A binder for antibiotic biosynthesis monooxygenase, a bacterial protein, faces a site of mixed chemistry. Nonpolar side chains from helices and strands lie beside charged residues and accessible backbone groups, so covering the greasy surface must be reconciled with satisfying its polar neighbours. Every structure here, and every gain, loss or lack of change in binding, is a computational estimate rather than a measurement.

Target sequence: MFVIAGTIAVDPSKRAQAVEPAAEMMRETRKEPGNLDYAFSLDMGEPGTIRVFEQWESQEALDLHFASPHMARFRETLGELGITGMNMQRYEIESVGPLF

Starting minibinder, 79 residues: QRFSEEDVREREELIERLIDYMERHPERYGSEEILERIRRLLREFDAEQVAVLINVFMYFAMTAEEFARFLEKRAERLR

In silico complex, binder last:
């Protein structure tokens, strides 16, 4: 089990163009059996920053995700989305439980 | 010159690391012709931009052909 999390910065003038491609990507990815969470969220304090959070059961699940039709469609839109920054990390998770 | 000497040095380091990575995965990352095209396209950007573009390539698990097309679209916006 692992998390992929970080930020994607986009040109604020192109942010509206990213909404529907990102929404489709989230809807389709959340249907994948090995996906536990998948979110692109607007940062309320930093215009043009998208917060990314993904949780995957296994590397096998992530590999299937990379081969998915919705990922292939999303890649075709990347050149038009105005990405200006990206900072992503992988977190290996030893345990997950309630805060208390 | 459009880019400083330090920026060019940093950019070329990033490009060479990427190309070295792709050469170790030739069955997945394309041909010598595609790698040379990517090298040429990445030189249209400064070091900070190149770092971002490489992160896009890695995060979205792009093929070399997909990355070259992506870079062409990004370079067109500069022109």
């Amino acid at each position: 089990m692992f998390v992929i999390a970080g930020t994607i910065a986009v040109d604020p003038s192109k942010r509206a163009q990213a909404v529907e491609p990102a929404a489709e990507m989230m809807r389709e990815t959340r249907k994948e059996p090995g996906n536990l969470d998948y979110a692109f969220s607007l940062d309320m304090g930093e215009p043009g920053t998208i917060r990314v959070f993904e949780q995957w059961e296994s590397q096998e699940a992530l590999d299937l995700h990379f081969a998915s039709p919705h990922m292939a469609r999303f890649r075709e839109t990347l050149g038009e989305l105005g990405i200006t920054g990206m900072n992503m990390q992988r977190y290996e998770i030893e345990s997950v439980g309630p805060l208390f | 010159q459009r880019f400083s000497e330090e920026d060019v040095r940093e950019r070329e380091e990033l490009i060479e690391r990427l190309i070295d990575y792709m050469e170790r995965h030739p069955e997945r990352y394309g041909s010598e012709e595609i790698l040379e095209r990517i090298r040429r396209l990445l030189r249209e950007f400064d070091a900070e931009q190149v770092a971002v573009l490489i992160n896009v390539f890695m995060y979205f698990a792009m093929t070399a052909e997909e990355f070259a097309r992506f870079l062409e679209k990004r370079a067109e916006r500069l022109r």

Initially, binder helix 3 lies against target residues I83 to M88, and its F60 sits among target M71, F74 and L78. The following loop and helix 4 cover target R75 to G79. All substitutions are in the binder, and each step is compared with the working design, the best so far.

The predicted effect of N55F, Y59W and E66D, the first step, is that binding gets much weaker. No reliable bound structure emerges. In the starting design, N55 hydrogen-bonds to the target M86 backbone, Y59 hydrogen-bonds to target E54, and E66 forms a salt bridge with target R75. Two bulkier side chains and a shorter acid could disturb all three, but their effects cannot be separated.

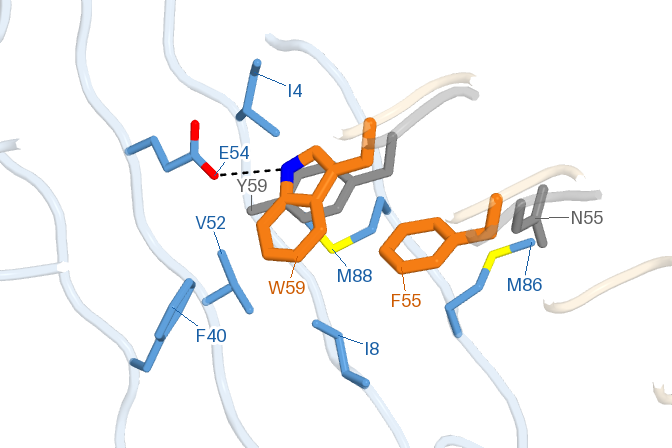
Y59W and N55F near target E54, M86 and M88, with old side chains in gray, new ones in orange and target residues in blue. In every panel, a dashed line is a polar contact in that particular model; the text follows the consensus of the predictions, so the two can differ.

A61G with M62F, compared with the working design, is predicted to enhance affinity. Both lie in the loop after helix 3. M62 touches only target L78, whereas F62 rests on both L78 and R75, and binder F60 also gains packing against R75. G61 largely gives up alanine's contact with target F66. An aromatic ring plausibly suits the adjoining leucine and arginine surfaces, although glycine may also help the loop settle. Both substitutions are carried forward.

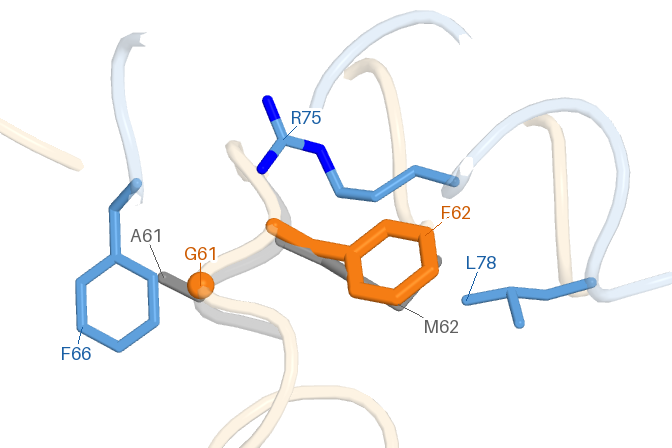
M62F and A61G beside target F66, R75 and L78.

Y59S, F62L, F70Y and R77Q together yield a looser predicted binder. S59 retains target M86 but loses E54 and M88, while L62 keeps target R75 and loses L78. In helix 4, Y70 preserves the old contacts, and Q77 exchanges an unfavorable proximity to target K14 for a hydrogen bond to the G79 backbone. Binder F60, E66 and R74 also lose some packing, so the thinner interface may outweigh that polar gain.

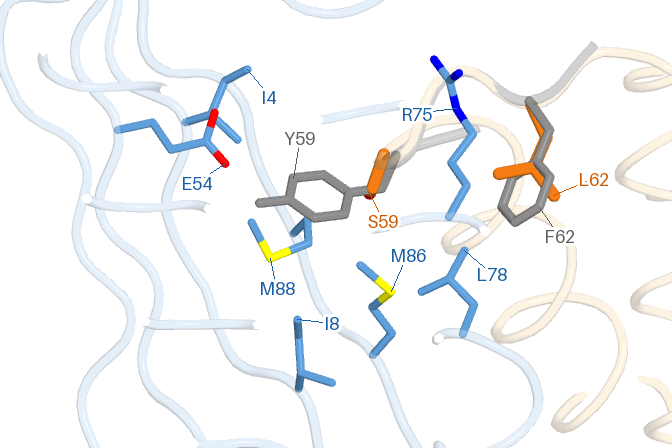
Y59S and F62L with target E54, R75, L78, M86 and M88.

The modelled binding of the F60Y, F62E variant falls far short of the working design, and its placement on the target is uncertain. F60 ordinarily nestles among target F74, R75, L78 and M86, with F62 alongside. Adding a hydroxyl and a carboxylate to this largely nonpolar patch probably carries a cost, since polar groups must shed water to enter it.

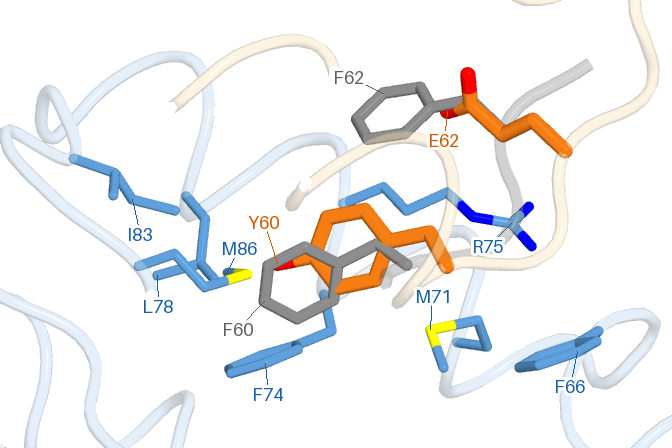
F60Y and F62E near target M71, F74, R75, L78 and M86.

With V52L, F62E and R74I, binding is expected to decrease. L52 covers target T84 and G85 just as valine does. E62 touches target R75 without forming a salt bridge and no longer reaches L78. I74, in helix 4, loses arginine's contact with target G79 and its hydrogen bond to the I83 backbone, which an aliphatic side chain cannot supply. Binder V56 and F70 lose contacts as well.

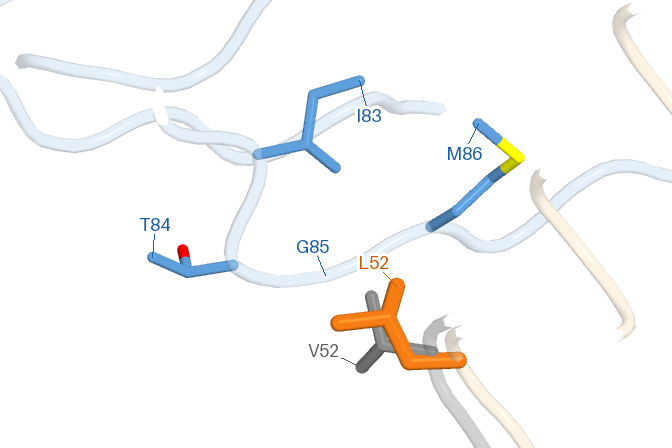
V52L beside target I83, T84, G85 and M86.

According to the structural model, F60Y, F62Q, E66L and R77P sharply decrease binding. Y60 keeps phenylalanine's contacts, but Q62 only grazes target R75 and L78, and L66 forfeits the salt bridge to R75. P77 removes the positive charge near target K14, yet proline lacks the backbone NH that a helix uses. Binder F70 and R74 both lose packing against target G79, suggesting that helix 4 is less well seated.

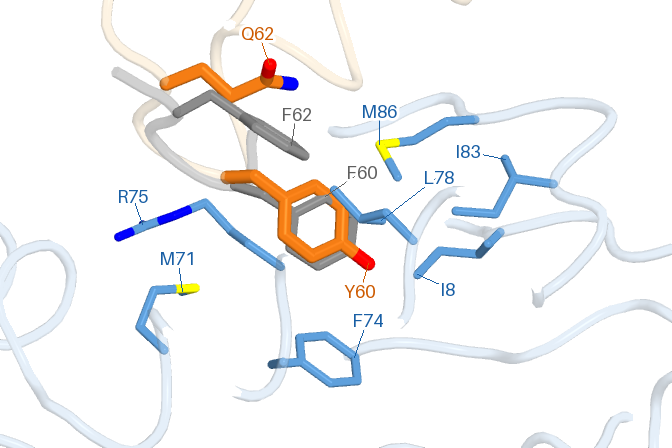
F60Y and F62Q among target M71, F74, R75, L78 and M86.

The predicted effect of F62R and R77I is that binding gets weaker. R62 loses target L78 and brings a positive charge next to target R75, while I77 removes a similar pairing with target K14. Binder R28 gains a salt bridge to target D63, but binder V56, F60 and E66 each lose a packing contact. Neither charge tried at position 62 reproduces the coverage given by the ring.

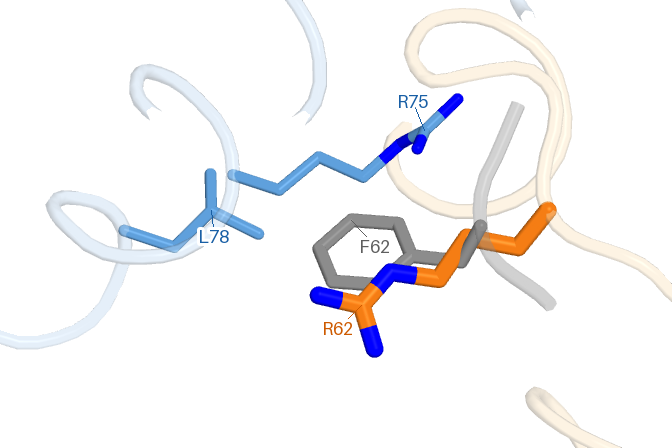
F62R next to target R75 and L78.

Y59R with F60V is predicted to reduce affinity greatly. R59 turns the hydrogen bond with target E54 into a salt bridge and still touches M86 and M88. V60 keeps its backbone hydrogen bond to target R75 and its packing on R75 and L78, but no longer reaches F74 or M86. The new ion pair apparently cannot compensate for an underfilled hydrophobic pocket.

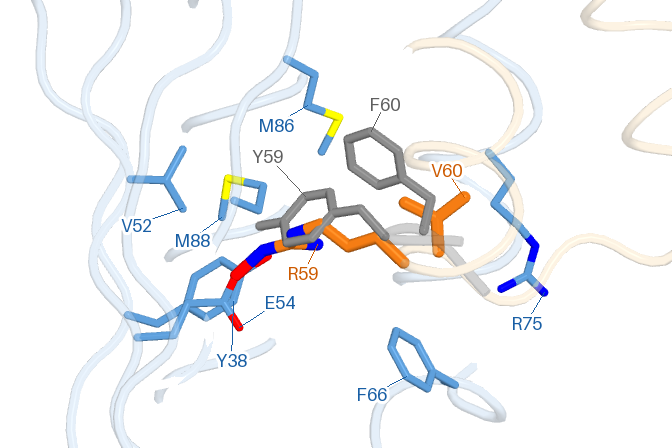
F60V and Y59R with target E54, R75, M86 and M88.

Applying V52T and F62E yields a looser binder in the model. T52, similar in shape to valine but more polar, keeps target G85 and loses T84. E62 again abandons target L78, and binder E66 loses its salt bridge to R75, perhaps because the two acids compete. New hydrogen bonds from binder N55 to the target M88 backbone and from Y59 to target Y38 do not rescue the variant.

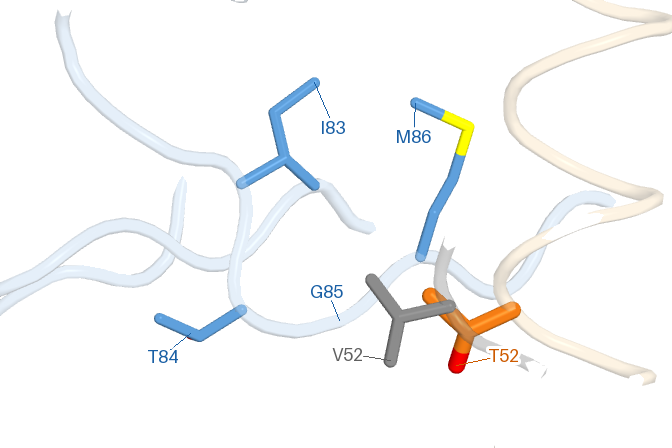
V52T against target I83, T84, G85 and M86.

The L53Y, Y59A, R74Q variant outperforms the working design in predicted binding. Y53, in helix 3, brushes target I83, where leucine makes no lasting contact. A59 surrenders the bond to target E54 and most of its packing. Q74 hydrogen-bonds to the backbone of target G79 instead of I83, which binder Q49 now engages. Binder F60 gains target I8, and the G61 backbone bonds to target R75. The helices may be seating more favorably, but a smaller residue 59 is not a sufficient explanation, since Y59S appears in a poorer variant. All three substitutions join the working design.

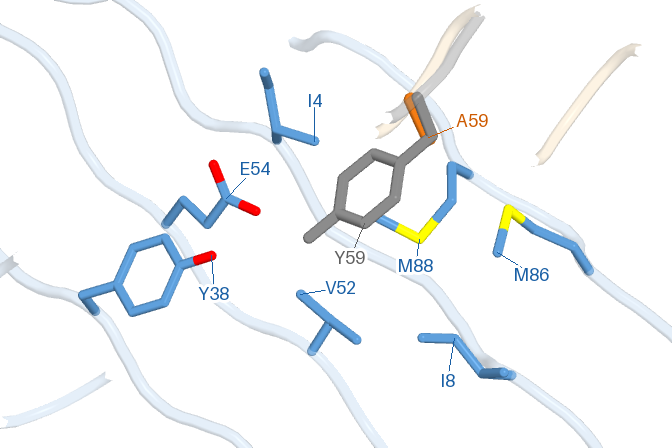
Y59A near target Y38, E54, M86 and M88.

Once Y53D, F60M and E66D are introduced, binding is expected to fall steeply. The complex cannot be modelled with confidence. D53 would place a charge near target I83, M60 would replace the ring that touches target I8, M71, F74, R75, L78 and M86 with a flexible chain, and D66 would shorten the acid reaching toward R75. Any of these could contribute.

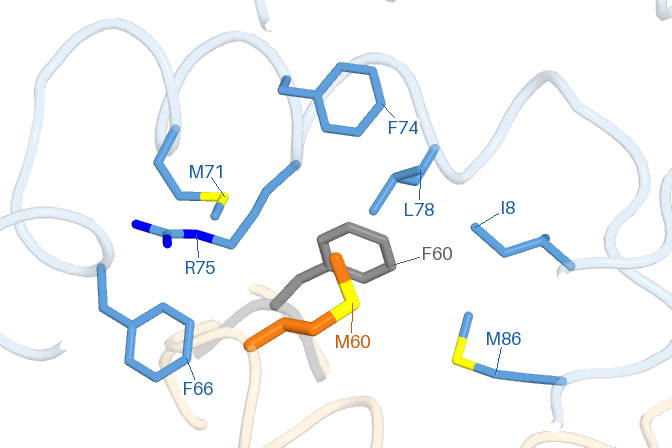
F60M, laid onto the earlier design's pose, among target I8, M71, F74, R75, L78 and M86.

According to the structural model, S31N, N55G, M58H and A75V increase binding. Binder positions 31 and 75 make no sustained target contact before or after, and H58 skims target F66 as methionine does. G55 has much less contact with target M86 than asparagine, while binder A59 now packs against M86 and V52 gains target I83. Removing a side chain may let helix 3 approach more closely, although glycine usually costs helix stability and its contribution is not isolated. All four are retained.

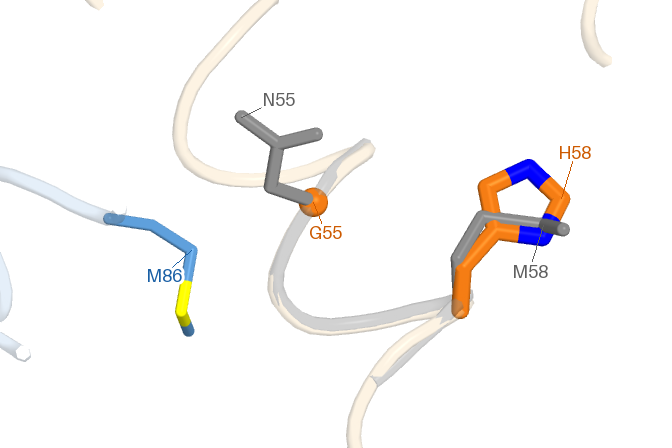
N55G and M58H with target M86.

The expected effect of H25R and E76A is that binding gets neither appreciably stronger nor weaker. These binder positions, in a loop and in helix 4, stay clear of the target. Elsewhere, binder R69 gains a salt bridge to target E76, binder E66 comes near that same acid, and V52 loses target I83. These shifts may cancel, and the working design is unchanged.

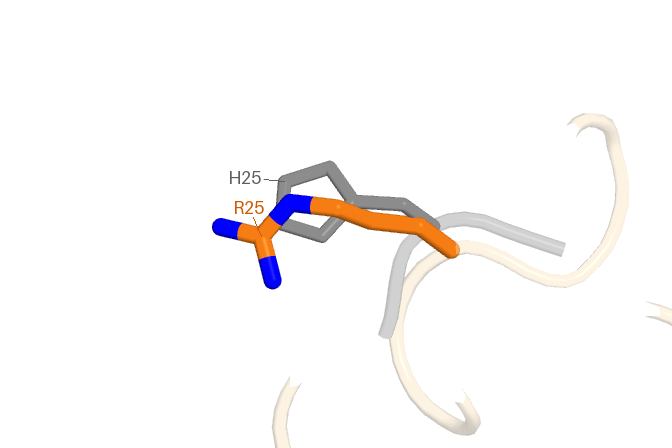
H25R, with no target residue close enough to be drawn.

V52Y with V56I is predicted to reduce affinity. Both enlarged helix 3 residues lose target I83: Y52 keeps T84 and G85 and adds M86, while I56 keeps M86 and adds I8. Binder A59 loses target M86. Although helix 4 gains several contacts, the extra bulk appears to disturb the fit of helix 3 along the target strand.

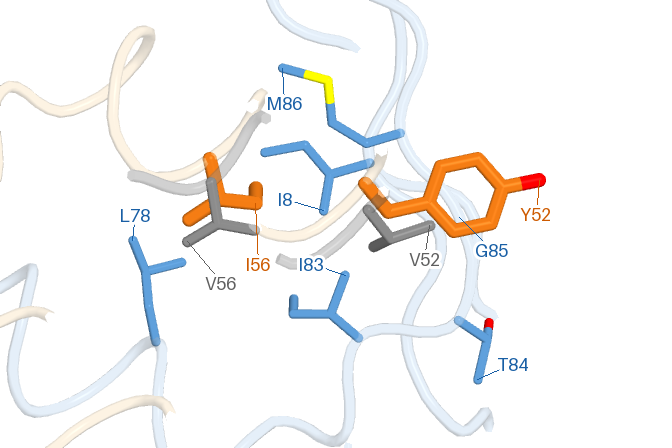
V52Y and V56I beside target I8, I83, T84, G85 and M86.

R17E and I34A yield a binder predicted to be about equivalent to the working design. They reverse a charge in helix 1 and trim a side chain in helix 2. Neither position engages the target in either form, consistent with the neutral result, and neither change is kept.

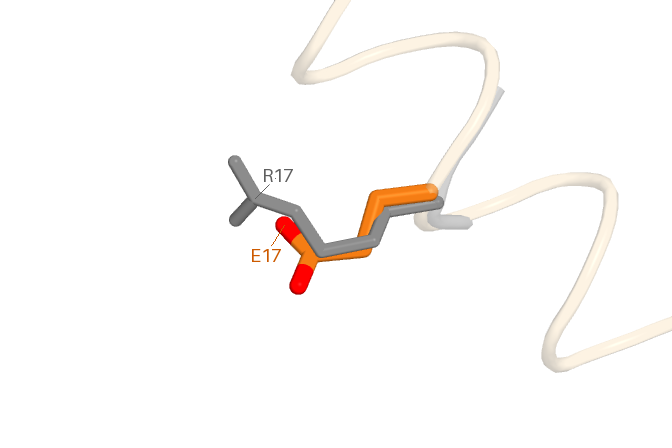
R17E, which has no target residue near enough to show.

The computed binding of the E6A, I15V, L35I variant parallels the working design. These helix 1 and helix 2 positions also lie off the interface. Binder R69 and E66 both approach target E76, one attraction and one repulsion, with no evident net benefit. The substitutions are not adopted.

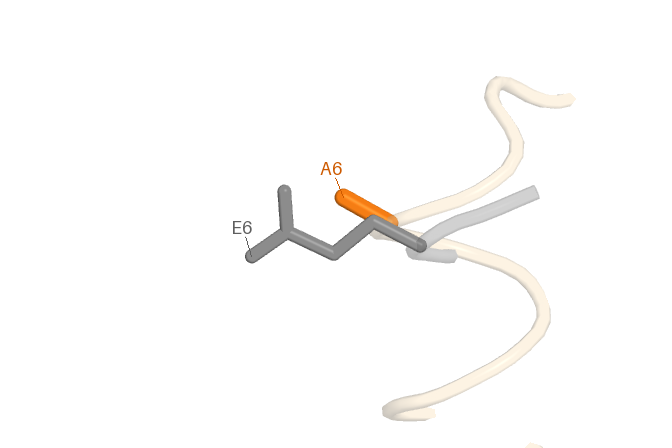
E6A, shown without target residues because none is close.

With Q49Y, V52I, G55F and F70P, binding is expected to drop far below that of the working design. No dependable bound arrangement is found. Y49 replaces the amide bonded to the target I83 backbone, while I52 and F55 add bulk facing target I83 to M86. P70 removes a ring from target L78 and G79 and may distort helix 4. Crowding and distortion are both plausible causes.

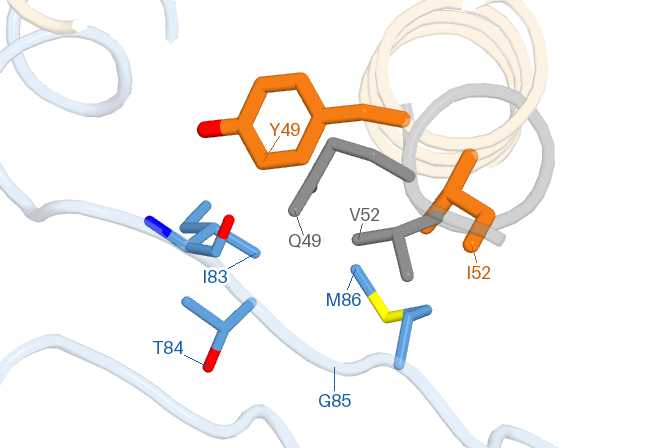
V52I and Q49Y, superimposed on the earlier design's pose, near target I83, T84, G85 and M86.

The best design overall comes from the twelfth step and carries S31N, L53Y, N55G, M58H, Y59A, A61G, M62F, R74Q and A75V. It is predicted to bind far better than the starting design, with a confidently modelled interface.

Final sequence: QRFSEEDVREREELIERLIDYMERHPERYGNEEILERIRRLLREFDAEQVAVYIGVFHAFGFTAEEFARFLEKQVERLR

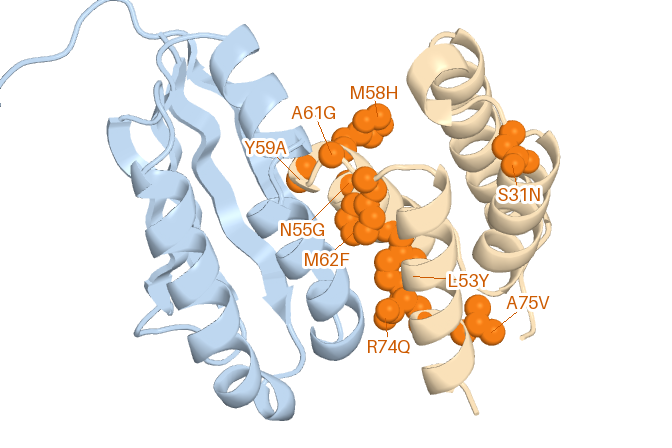
The final complex, with the target in pale blue, the binder in pale orange and side chains that differ from the start as orange spheres.

The predictions favor a nonpolar centre with polar contacts around it, though every preference is inferred from grouped substitutions. Binder F60 fills the pocket formed by target I8, M71, F74, R75 and L78, and every variant replacing it fares far worse. F62, following G61, covers target R75 and L78, while F70 covers L78 and G79. Along target I83 to M86, the favored surface is compact: valines at binder positions 52 and 56, glycine at 55 and alanine at 59.

At the rim, the models favor glutamate at binder position 66 to pair with target R75, lysine at 73 to pair with E80, and glutamines at 49 and 74 to bond to the I83 and G79 backbones. Binder R77 remains near target K14, but no variant removing that repulsion improves on the working design. The predictions disfavor charged or smaller residues at 62, added bulk at 52 and 55, shortening or removing the acid at 66, and proline in helix 4, while the changes confined to positions away from the interface offer little.